# Substitutions in an antibody Fv directed at pyruvate synthase

The target was bacterial pyruvate synthase: MSTPSVNTAGNTPLRKTGNWRTFKPIFNYELCNKCMICVARCPDGCIAIMNERGFPSIDYDNCKGCLICIDECPVHAIEKIREVHTW

Starting Fv (VH and VL, each numbered sequentially): VH: QVQLVQSGAEVKKPGASVKVSCKASGYTFTSDFLHWVRQAPGQGLEWMGTIIAKYGFTNYAQKFQGRVSMTRDTSTSTVYMELSSLRYEDTAVYYCARGGDYYYSSGYYGYGFGMEYWGQGTLVTVSS VL: QSVLTQPASVSGSPGQSITISCTGTSSDDGRIILASWYQQHPGKAPKLMIYEFSKRPSGVSSRFSGSKSGNTASLTISGLQAEDEADYYCFSILRSPPWVFGGGTKLTVL

Computed backbone of the complex, before any changes:
């Protein structure tokens, strides 16, 4: 049995709290020097997760897509990617 | 008012470890950097590493990788730096230092890169 | 030896202006990305004088200014006074290493 799903054009979110962002930040870890500035500057605290290799990582469920981390990264290790949402 | 108060001077033998504390008052732990910086007698300042006290994330200078550990205790607002396998050349004054608070034009509260607040320093002497 | 090069010493007379330089290496890894400047008198903890190349914290005299040109950060002290005699350190973010002090500059006021 499947639950009927109706996607209307416009404002119906299909994901958790991150569904409203148009772009998401993505690390290029080859460029990251682990200075941790993005962690300190993230207003949502969503770059607080350290992955198993000791690099910062993003909690996309709580990232609001402000992209401050991109502007603040001194080595330009964070890129933006247009996010595709399902209707 | 932000204050950083460090633990007292220590005398250690080569091969031992030392753990220096840095107690913060006048603010709640934030996502700002707390750095450890040392200065050997007659020498310049040397960055050892940093910790973001709120999250416990660390970054150590390559020279100290494997010998240094930085930790925190959020309940006491205290950060620790432990240096192991001590050598004579580790004799130095060890400082903790923290950035200041800033307000971004976006309305979010941020933190500066400069080390605005410094502890009083802790002399660690390594001798036999 | 630091990857940030400062002159070992500079000197000036009261009332003069002096400039202390801090230069990264020629490689892309040694490019200065941000810089701050610290004054240290003997026996005391360092004091932040300039951050983000040119910004002055509250309580620091306007005689102290900072600038950047190419791969060199500079601290300028105008109207030199006897109490300016101290050691001065630049501190920078580079690609590698991400955080580093320059070797320091002793300022003597004659």
């Amino acid at each position: 049995m499947s639950t009927p799903s109706v996607n209307t054009a416009g404002n119906t979110p299909l994901r958790k709290t991150g569904n409203w962002r148009t772009f998401k930040p993505i690390f290029n870890y080859e460029l990251c020097n682990k200075c941790m500035i993005c962690v300190a500057r993230c207003p949502d605290g969503c770059i607080a997760i350290m992955n198993e290799r000791g690099f910062p990582s993003i909690d996309y469920d709580n990232c609001k897509g402000c992209l401050i981390c991109i502007d603040e990264c001194p080595v330009h290790a964070i890129e933006k990617i247009r996010e595709v949402h399902t209707w | 008012q932000v204050q950083l108060v460090q633990s007292g001077a220590e005398v250690k033998k080569p091969g031992a470890s030392v753990k220096v504390s840095c107690k913060a008052s006048g603010y709640t732990f934030t996502s700002d950097f707390l750095h450890w910086v040392r200065q050997a007698p007659g020498q310049g300042l040397e960055w050892m590493g940093t910790i973001i006290a709120k999250y416990g994330f660390t970054n150590y200078a390559q020279k100290f990788q494997g010998r240094v550990s930085m930790t925190r205790d959020t309940s006491t607002s205290t950060v620790y730096m432990e240096l192991s396998s001590l050598r004579y050349e580790d004799t130095a004054v060890y400082y903790c230092a923290r950035g200041g608070d800033y307000y971004y034009s976006s309305g979010y509260y941020g933190y500066g890169f400069g080390m605005e607040y410094w502890g009083q320093g802790t002399l660690v002497t390594v001798s036999s | 030896q630091s990857v940030l090069t400062q002159p070992a010493s500079v000197s000036g007379s009261p009332g003069q202006s002096i400039t202390i330089s801090c230069t990264g290496t020629s490689s892309d890894d040694g490019r200065i990305i941000l810089a701050s400047w610290y004054q240290q008198h003997p026996g005391k903890a360092p004091k932040l004088m300039i951050y983000e190349f040119s910004k002055r914290p509250s309580g620091v005299s306007s005689r102290f200014s900072g600038s950047k040109s190419g791969n060199t950060a500079s601290l300028t002290i105008s109207g030199l006074q006897a109490e300016d005699e101290a050691d001065y350190y630049c501190f920078s973010i580079l690609r590698s290493p991400p955080w580093v002090f320059g070797g320091g500059t002793k300022l003597t006021v004659l």

All structures and binding effects described here were predicted by computation, and none was measured.

## The VH loops and VL contacts around target P74

The first mutant, VH I52E in CDR-H2 with VH Y108V in CDR-H3, was predicted to be severely damaging relative to the starting design. VH I52 had rested on target M36 and V39, and VH Y108 on target P43 and I68, but the mutant could not be placed reliably. A carboxylate against nonpolar side chains was a plausible cause, although neither substitution was tested alone.

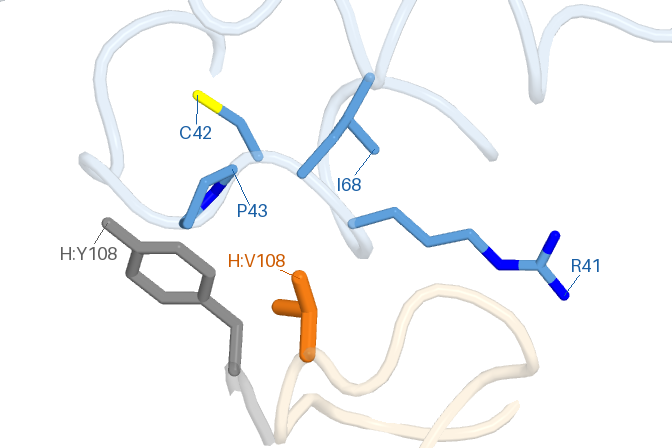
VH Y108V near target R41, P43 and I68, with the old side chain in gray, the new one in orange and target residues in blue. Here and below, any dashes link polar atoms that lie close in one sampled model; a bond that most other predictions lack is treated as absent in the text.

VH Y104D in CDR-H3 with VL R95H in CDR-L3 was predicted to be tolerated, without gain, and the starting design remained the current lead. VH D104 gave up the tyrosine's packing and hydrogen bond with target R41. VL H95 still touched target V75 but lost the arginine's bonds to the backbone of target L31 and V75, suggesting that these polar contacts contributed little.

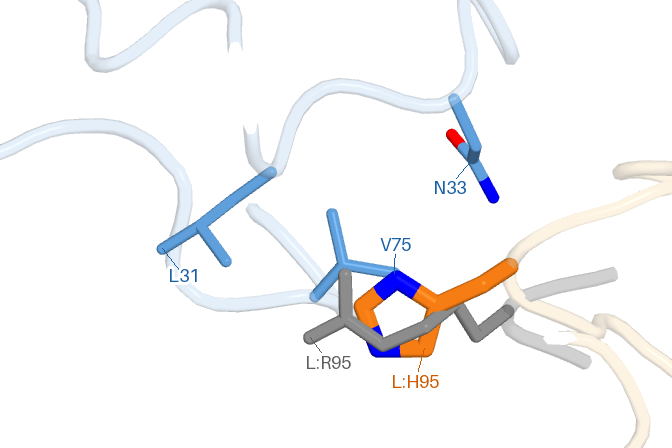
VL R95H beside target L31, N33 and V75.

VH Y108S with VL I33Y in CDR-L1 scored above the starting design and became the current lead. VL I33 had reached only target P74, whereas the tyrosine lay across P74, V75 and H76, and neighboring VL L34 also met target P74. VH S108 lost the packing on target P43 and I68. Broader coverage of the target loop by an aromatic ring may have outweighed that loss.

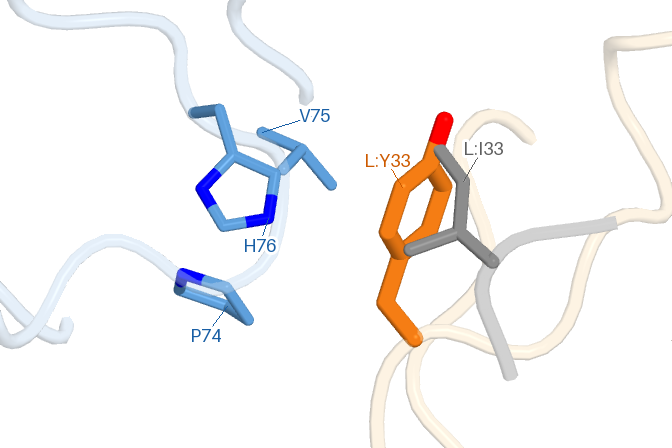
VL I33Y beside target P74, V75 and H76.

Combining VH Y55D in CDR-H2 with VH Y109R in CDR-H3 was predicted to destabilize the complex greatly. VH Y55 had covered target V39 and A48, while VH Y109 had only grazed target E72. No dependable binding geometry emerged, so the new side chains' contacts were unknown.

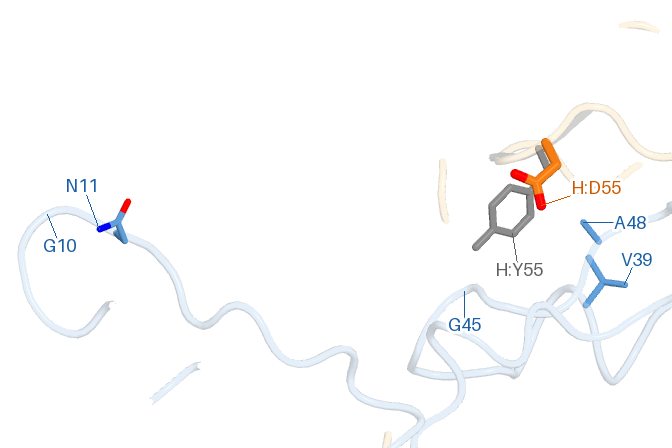
VH Y55D near target V39, G45 and A48.

VH Y109R alone was predicted to be advantageous and was carried forward. The arginine only brushed target R41 and E72, and VH Y55 lost contact with target V39, so packing did not explain the gain; attraction to the acidic target E72 may have contributed. The result implicated VH Y55D in the preceding loss, probably because aspartate suited a nonpolar patch poorly.

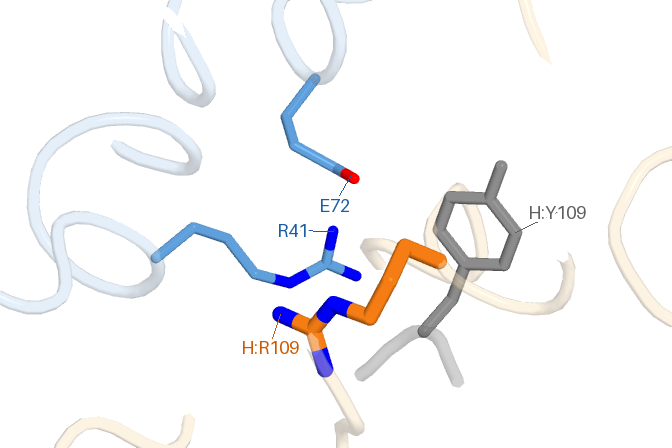
VH Y109R near target R41 and E72.

## Loops around the target helix at I37 to R41

A mutant carrying VH S31N, G110R and Y111N with VL Y33K scored far below the current lead and yielded no credible complex. VH S31 in CDR-H1 had touched target A40, and VL Y33 had covered target P74 and V75. In CDR-H3, the backbones of VH G110 and Y111 had bonded to target E72 and R41, respectively. Replacing glycine may have distorted that loop, or the VL ring may have been missed.

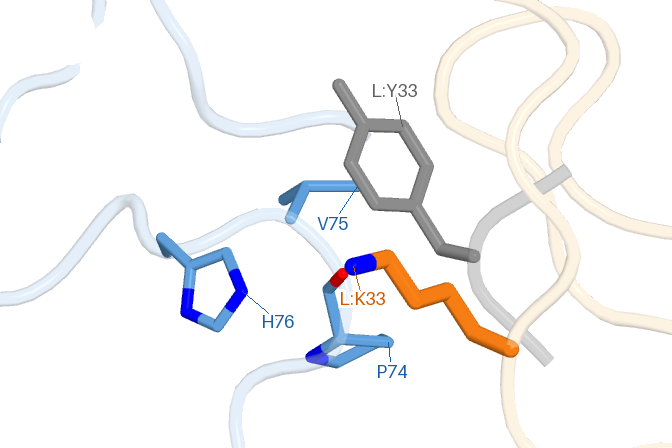
VL Y33K near target P74, V75 and H76.

VH I52Y, Y111F and G112T with VL R95N were together predicted to be highly damaging, and the mutant's position on the target was uncertain. VH I52 had sat against target M36, V39 and A40, where a tyrosine might not have fitted. The other substitutions could also have mattered, since VH Y111 and G112 had adjoined target R41 and VL R95 had bonded to the backbone of target L31.

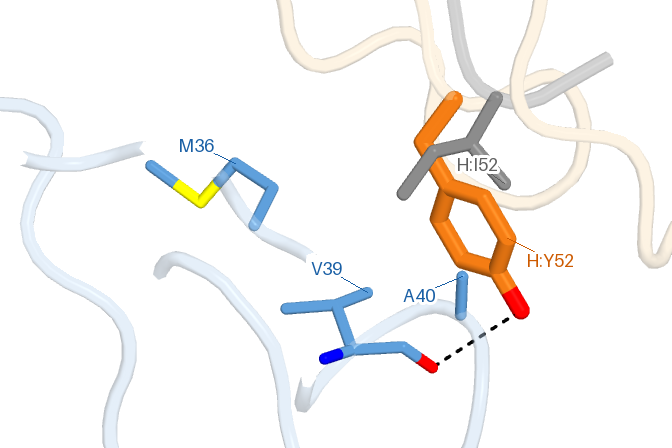
VH I52Y near target M36, V39 and A40.

Pairing VH F33Y in CDR-H1 with VL R95V was predicted to destabilize the complex severely. VH F33 had lain on target M36, I37 and A40, and VL R95 had reached target L31; the mutant had no trustworthy placement. Burying a hydroxyl on this hydrophobic surface may have been costly, but its effect could not be separated from the valine's.

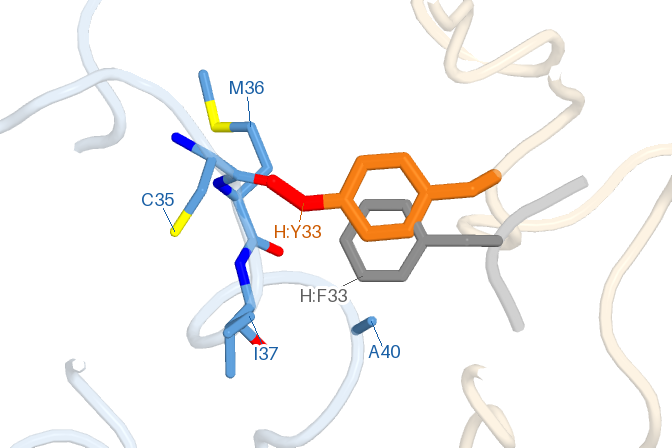
VH F33Y near target C35, M36, I37 and A40.

VH F57A in CDR-H2 with VL P97N in CDR-L3 was predicted to stabilize the complex, and both entered the current lead. VH F57 had spanned target V39, A48 and I49, whereas the alanine met target M36. VH Y55 gained packing on target V39 and G45, and VH F33 on target C35. VL N97 lightly touched target N33, where the proline had made no lasting contact. Removing the bulky ring may have let its neighbors settle closer.

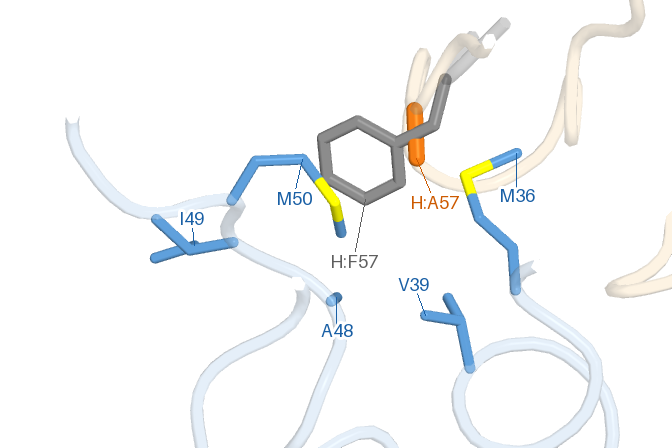
VH F57A among target M36, V39, A48, I49 and M50.

## Contacts with the target backbone from K34 to G45

VH S31L with VH Y102F in CDR-H3 scored below the current lead. VH S31 had packed against target A40 and hydrogen-bonded to its backbone, but the leucine scarcely reached it. VH F102 stayed against target R41 without the tyrosine's hydrogen bond. Each substitution removed a bonding hydroxyl, and their separate effects were unresolved.

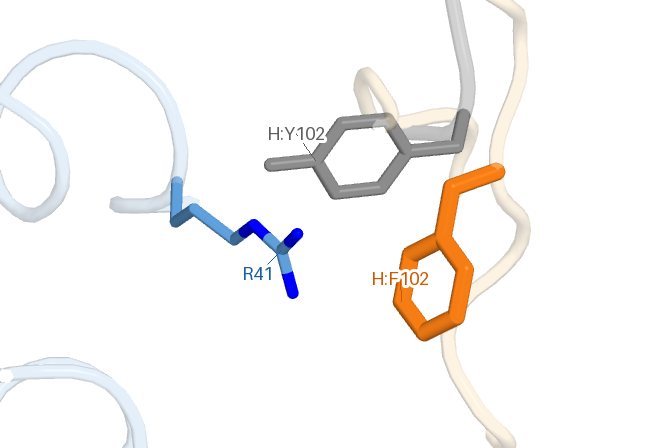
VH Y102F beside target R41.

The combination of VH S31T, T50V, Y55K and A57V was predicted to be strongly damaging. VH T31 lost the serine's hold on target A40, and VH V50 traded a glancing contact with target M36 for one with C35. VH K55 bonded to the backbone of target G45 but left V39 and A48, while VH V57 spread over target M36, V39, A48 and I49. These additions apparently did not offset the losses, which included packing by VH F33 and VL I93 on target C35.

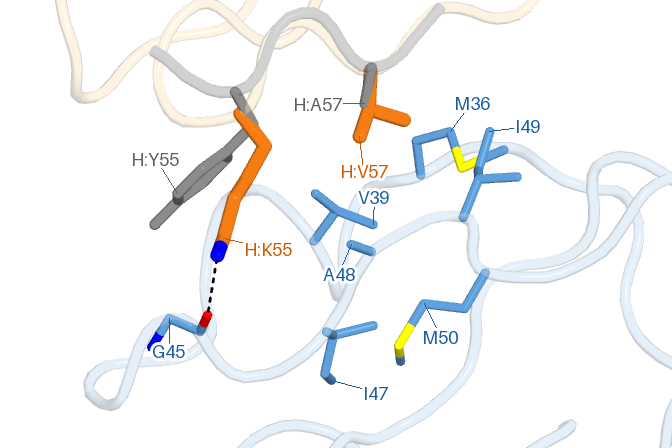
VH A57V and Y55K near target M36, V39, G45, A48 and I49.

VH N59D in CDR-H2 with VL L34Q in CDR-L1 was predicted to destabilize the complex. VH D59 kept contact with target M36 but lost the packing and backbone hydrogen bond at target K34, perhaps because aspartate lacks the amide's hydrogen donor. The polar VL Q34 no longer rested on target P74, and VH F113 lost contact with target I37.

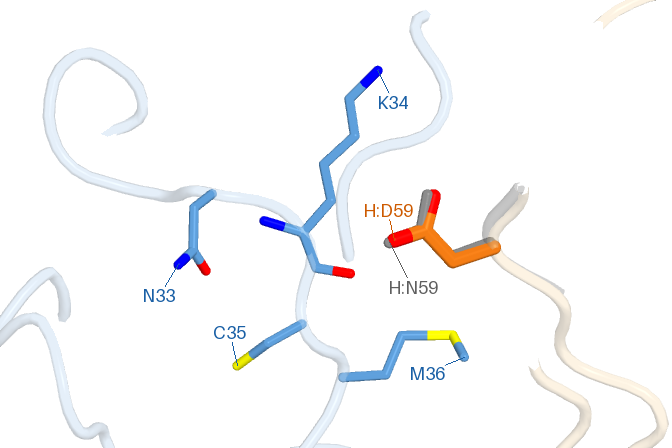
VH N59D beside target N33, K34, C35 and M36.

VH S31K with VH S106G in CDR-H3 scored level with the current lead and was not retained. The lysine preserved packing on target A40 and bonded to the backbone of target C42 in place of A40, so one hydrogen bond may have compensated for the other. Neither residue at VH position 106 engaged the target consistently.

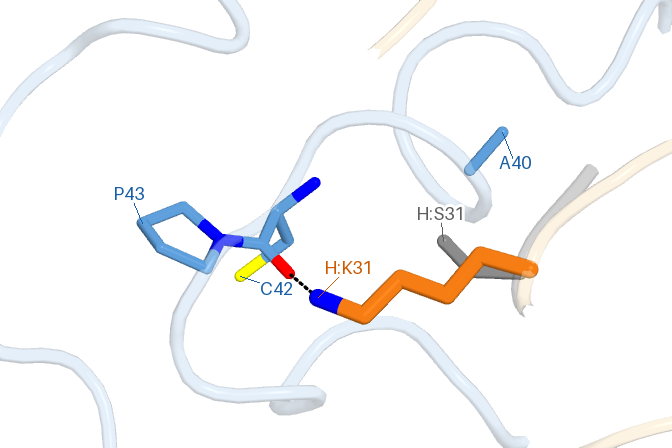
VH S31K beside target A40, C42 and P43.

## VH and VL packing around target C35 and M36

VH I52L and Y103E with VL R95S and P98D scored far below the current lead. VH L52 kept target M36 and V39 but lost A40, and VH position 103 in CDR-H3 still had no stable partner. In CDR-L3, VL S95 lost the backbone bonds to target L31 and V75, and VL D98 abandoned the proline's packing on target N33 and C35. The Fv shifted and VH S31 left target A40, suggesting a disturbance that spread across the interface.

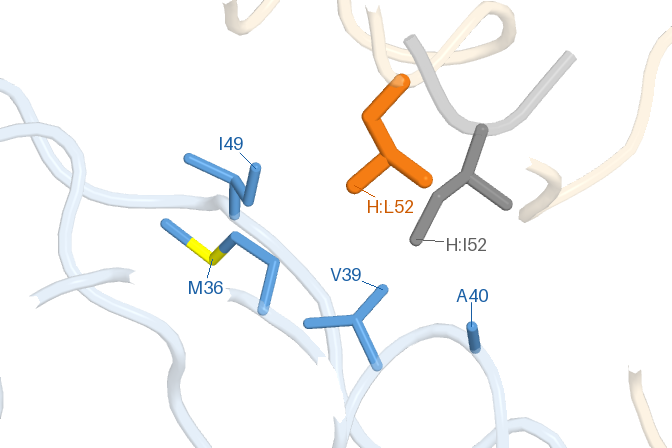
VH I52L near target M36, V39, A40 and I49.

Together, VH S31K, F33P, K54L and Y102E were predicted to be advantageous, and this mutant became the current lead. VH K31 again bonded to the backbone of target C42, while VH P33 kept only target A40 from the phenylalanine's broad footprint. VH E102 lost target R41, and VH position 54 in CDR-H2 had no persistent contact before or after. VH T50 and A57 gained packing on target M36 and M50, respectively. Proline may have reshaped CDR-H1 favorably, but the contacts did not clearly explain the gain.

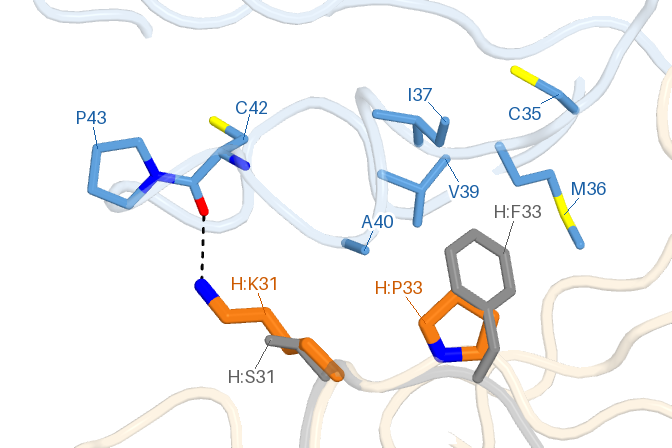
VH F33P and S31K near target C35, M36, I37, A40 and C42.

VH Y55F with VL Y33V, R95H and P98L was predicted to be severely damaging, and no reliable arrangement of the complex was found. VH Y55 had covered target V39 and A48, VL Y33 target P74 and V75, and VL P98 target N33 and C35. VL R95 had made only marginal contacts, and histidine there had been tolerated earlier, so the other substitutions were likelier causes.

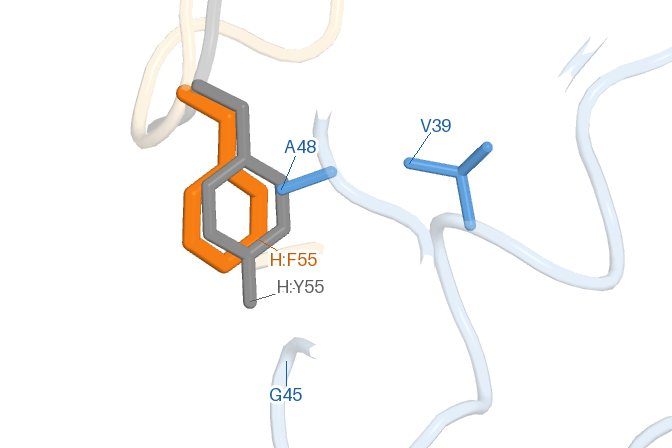
VH Y55F, laid onto the earlier design's pose, near target V39, G45 and A48.

## The interface as a whole

The best design carried VH S31K, F33P, K54L, F57A, Y102E, Y108S and Y109R with VL I33Y and P97N. It scored far above the starting design, and its interface was predicted with confidence.

Final Fv: VH: QVQLVQSGAEVKKPGASVKVSCKASGYTFTKDPLHWVRQAPGQGLEWMGTIIALYGATNYAQKFQGRVSMTRDTSTSTVYMELSSLRYEDTAVYYCARGGDEYYSSGSRGYGFGMEYWGQGTLVTVSS VL: QSVLTQPASVSGSPGQSITISCTGTSSDDGRIYLASWYQQHPGKAPKLMIYEFSKRPSGVSSRFSGSKSGNTASLTISGLQAEDEADYYCFSILRSNPWVFGGGTKLTVL

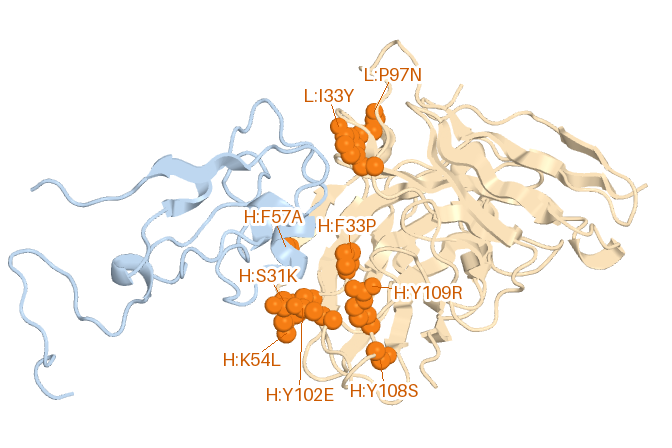
The final complex, with the target in pale blue, the binder in pale orange and side chains that differ from the start as orange spheres.

The predictions favored nonpolar coverage of two target patches. VH I52 and Y55 supplied a branched aliphatic chain and an aromatic ring for target M36, V39 and A48, with a small residue at VH position 57 alongside. Aromatic VL Y33 and aliphatic VL L34 and I93 covered the area around target P74. VL P98, VL W99 and VH F113 completed the packing around target C35 and I37, although the last two were never varied.

The favored hydrogen bonds ran mainly to the target backbone, from donors at VH position 31 (serine or lysine), VH N59 and VL W99. Arginine was preferred to tyrosine at VH position 109, near target E72, whereas bonds to target R41 appeared dispensable. The predictions argued against charged residues at VH positions 52, 55 and 59, a tyrosine at VH position 33, and replacement of VH I52 or VL Y33, L34 or P98, though most of these cautions rested on mutants with several substitutions.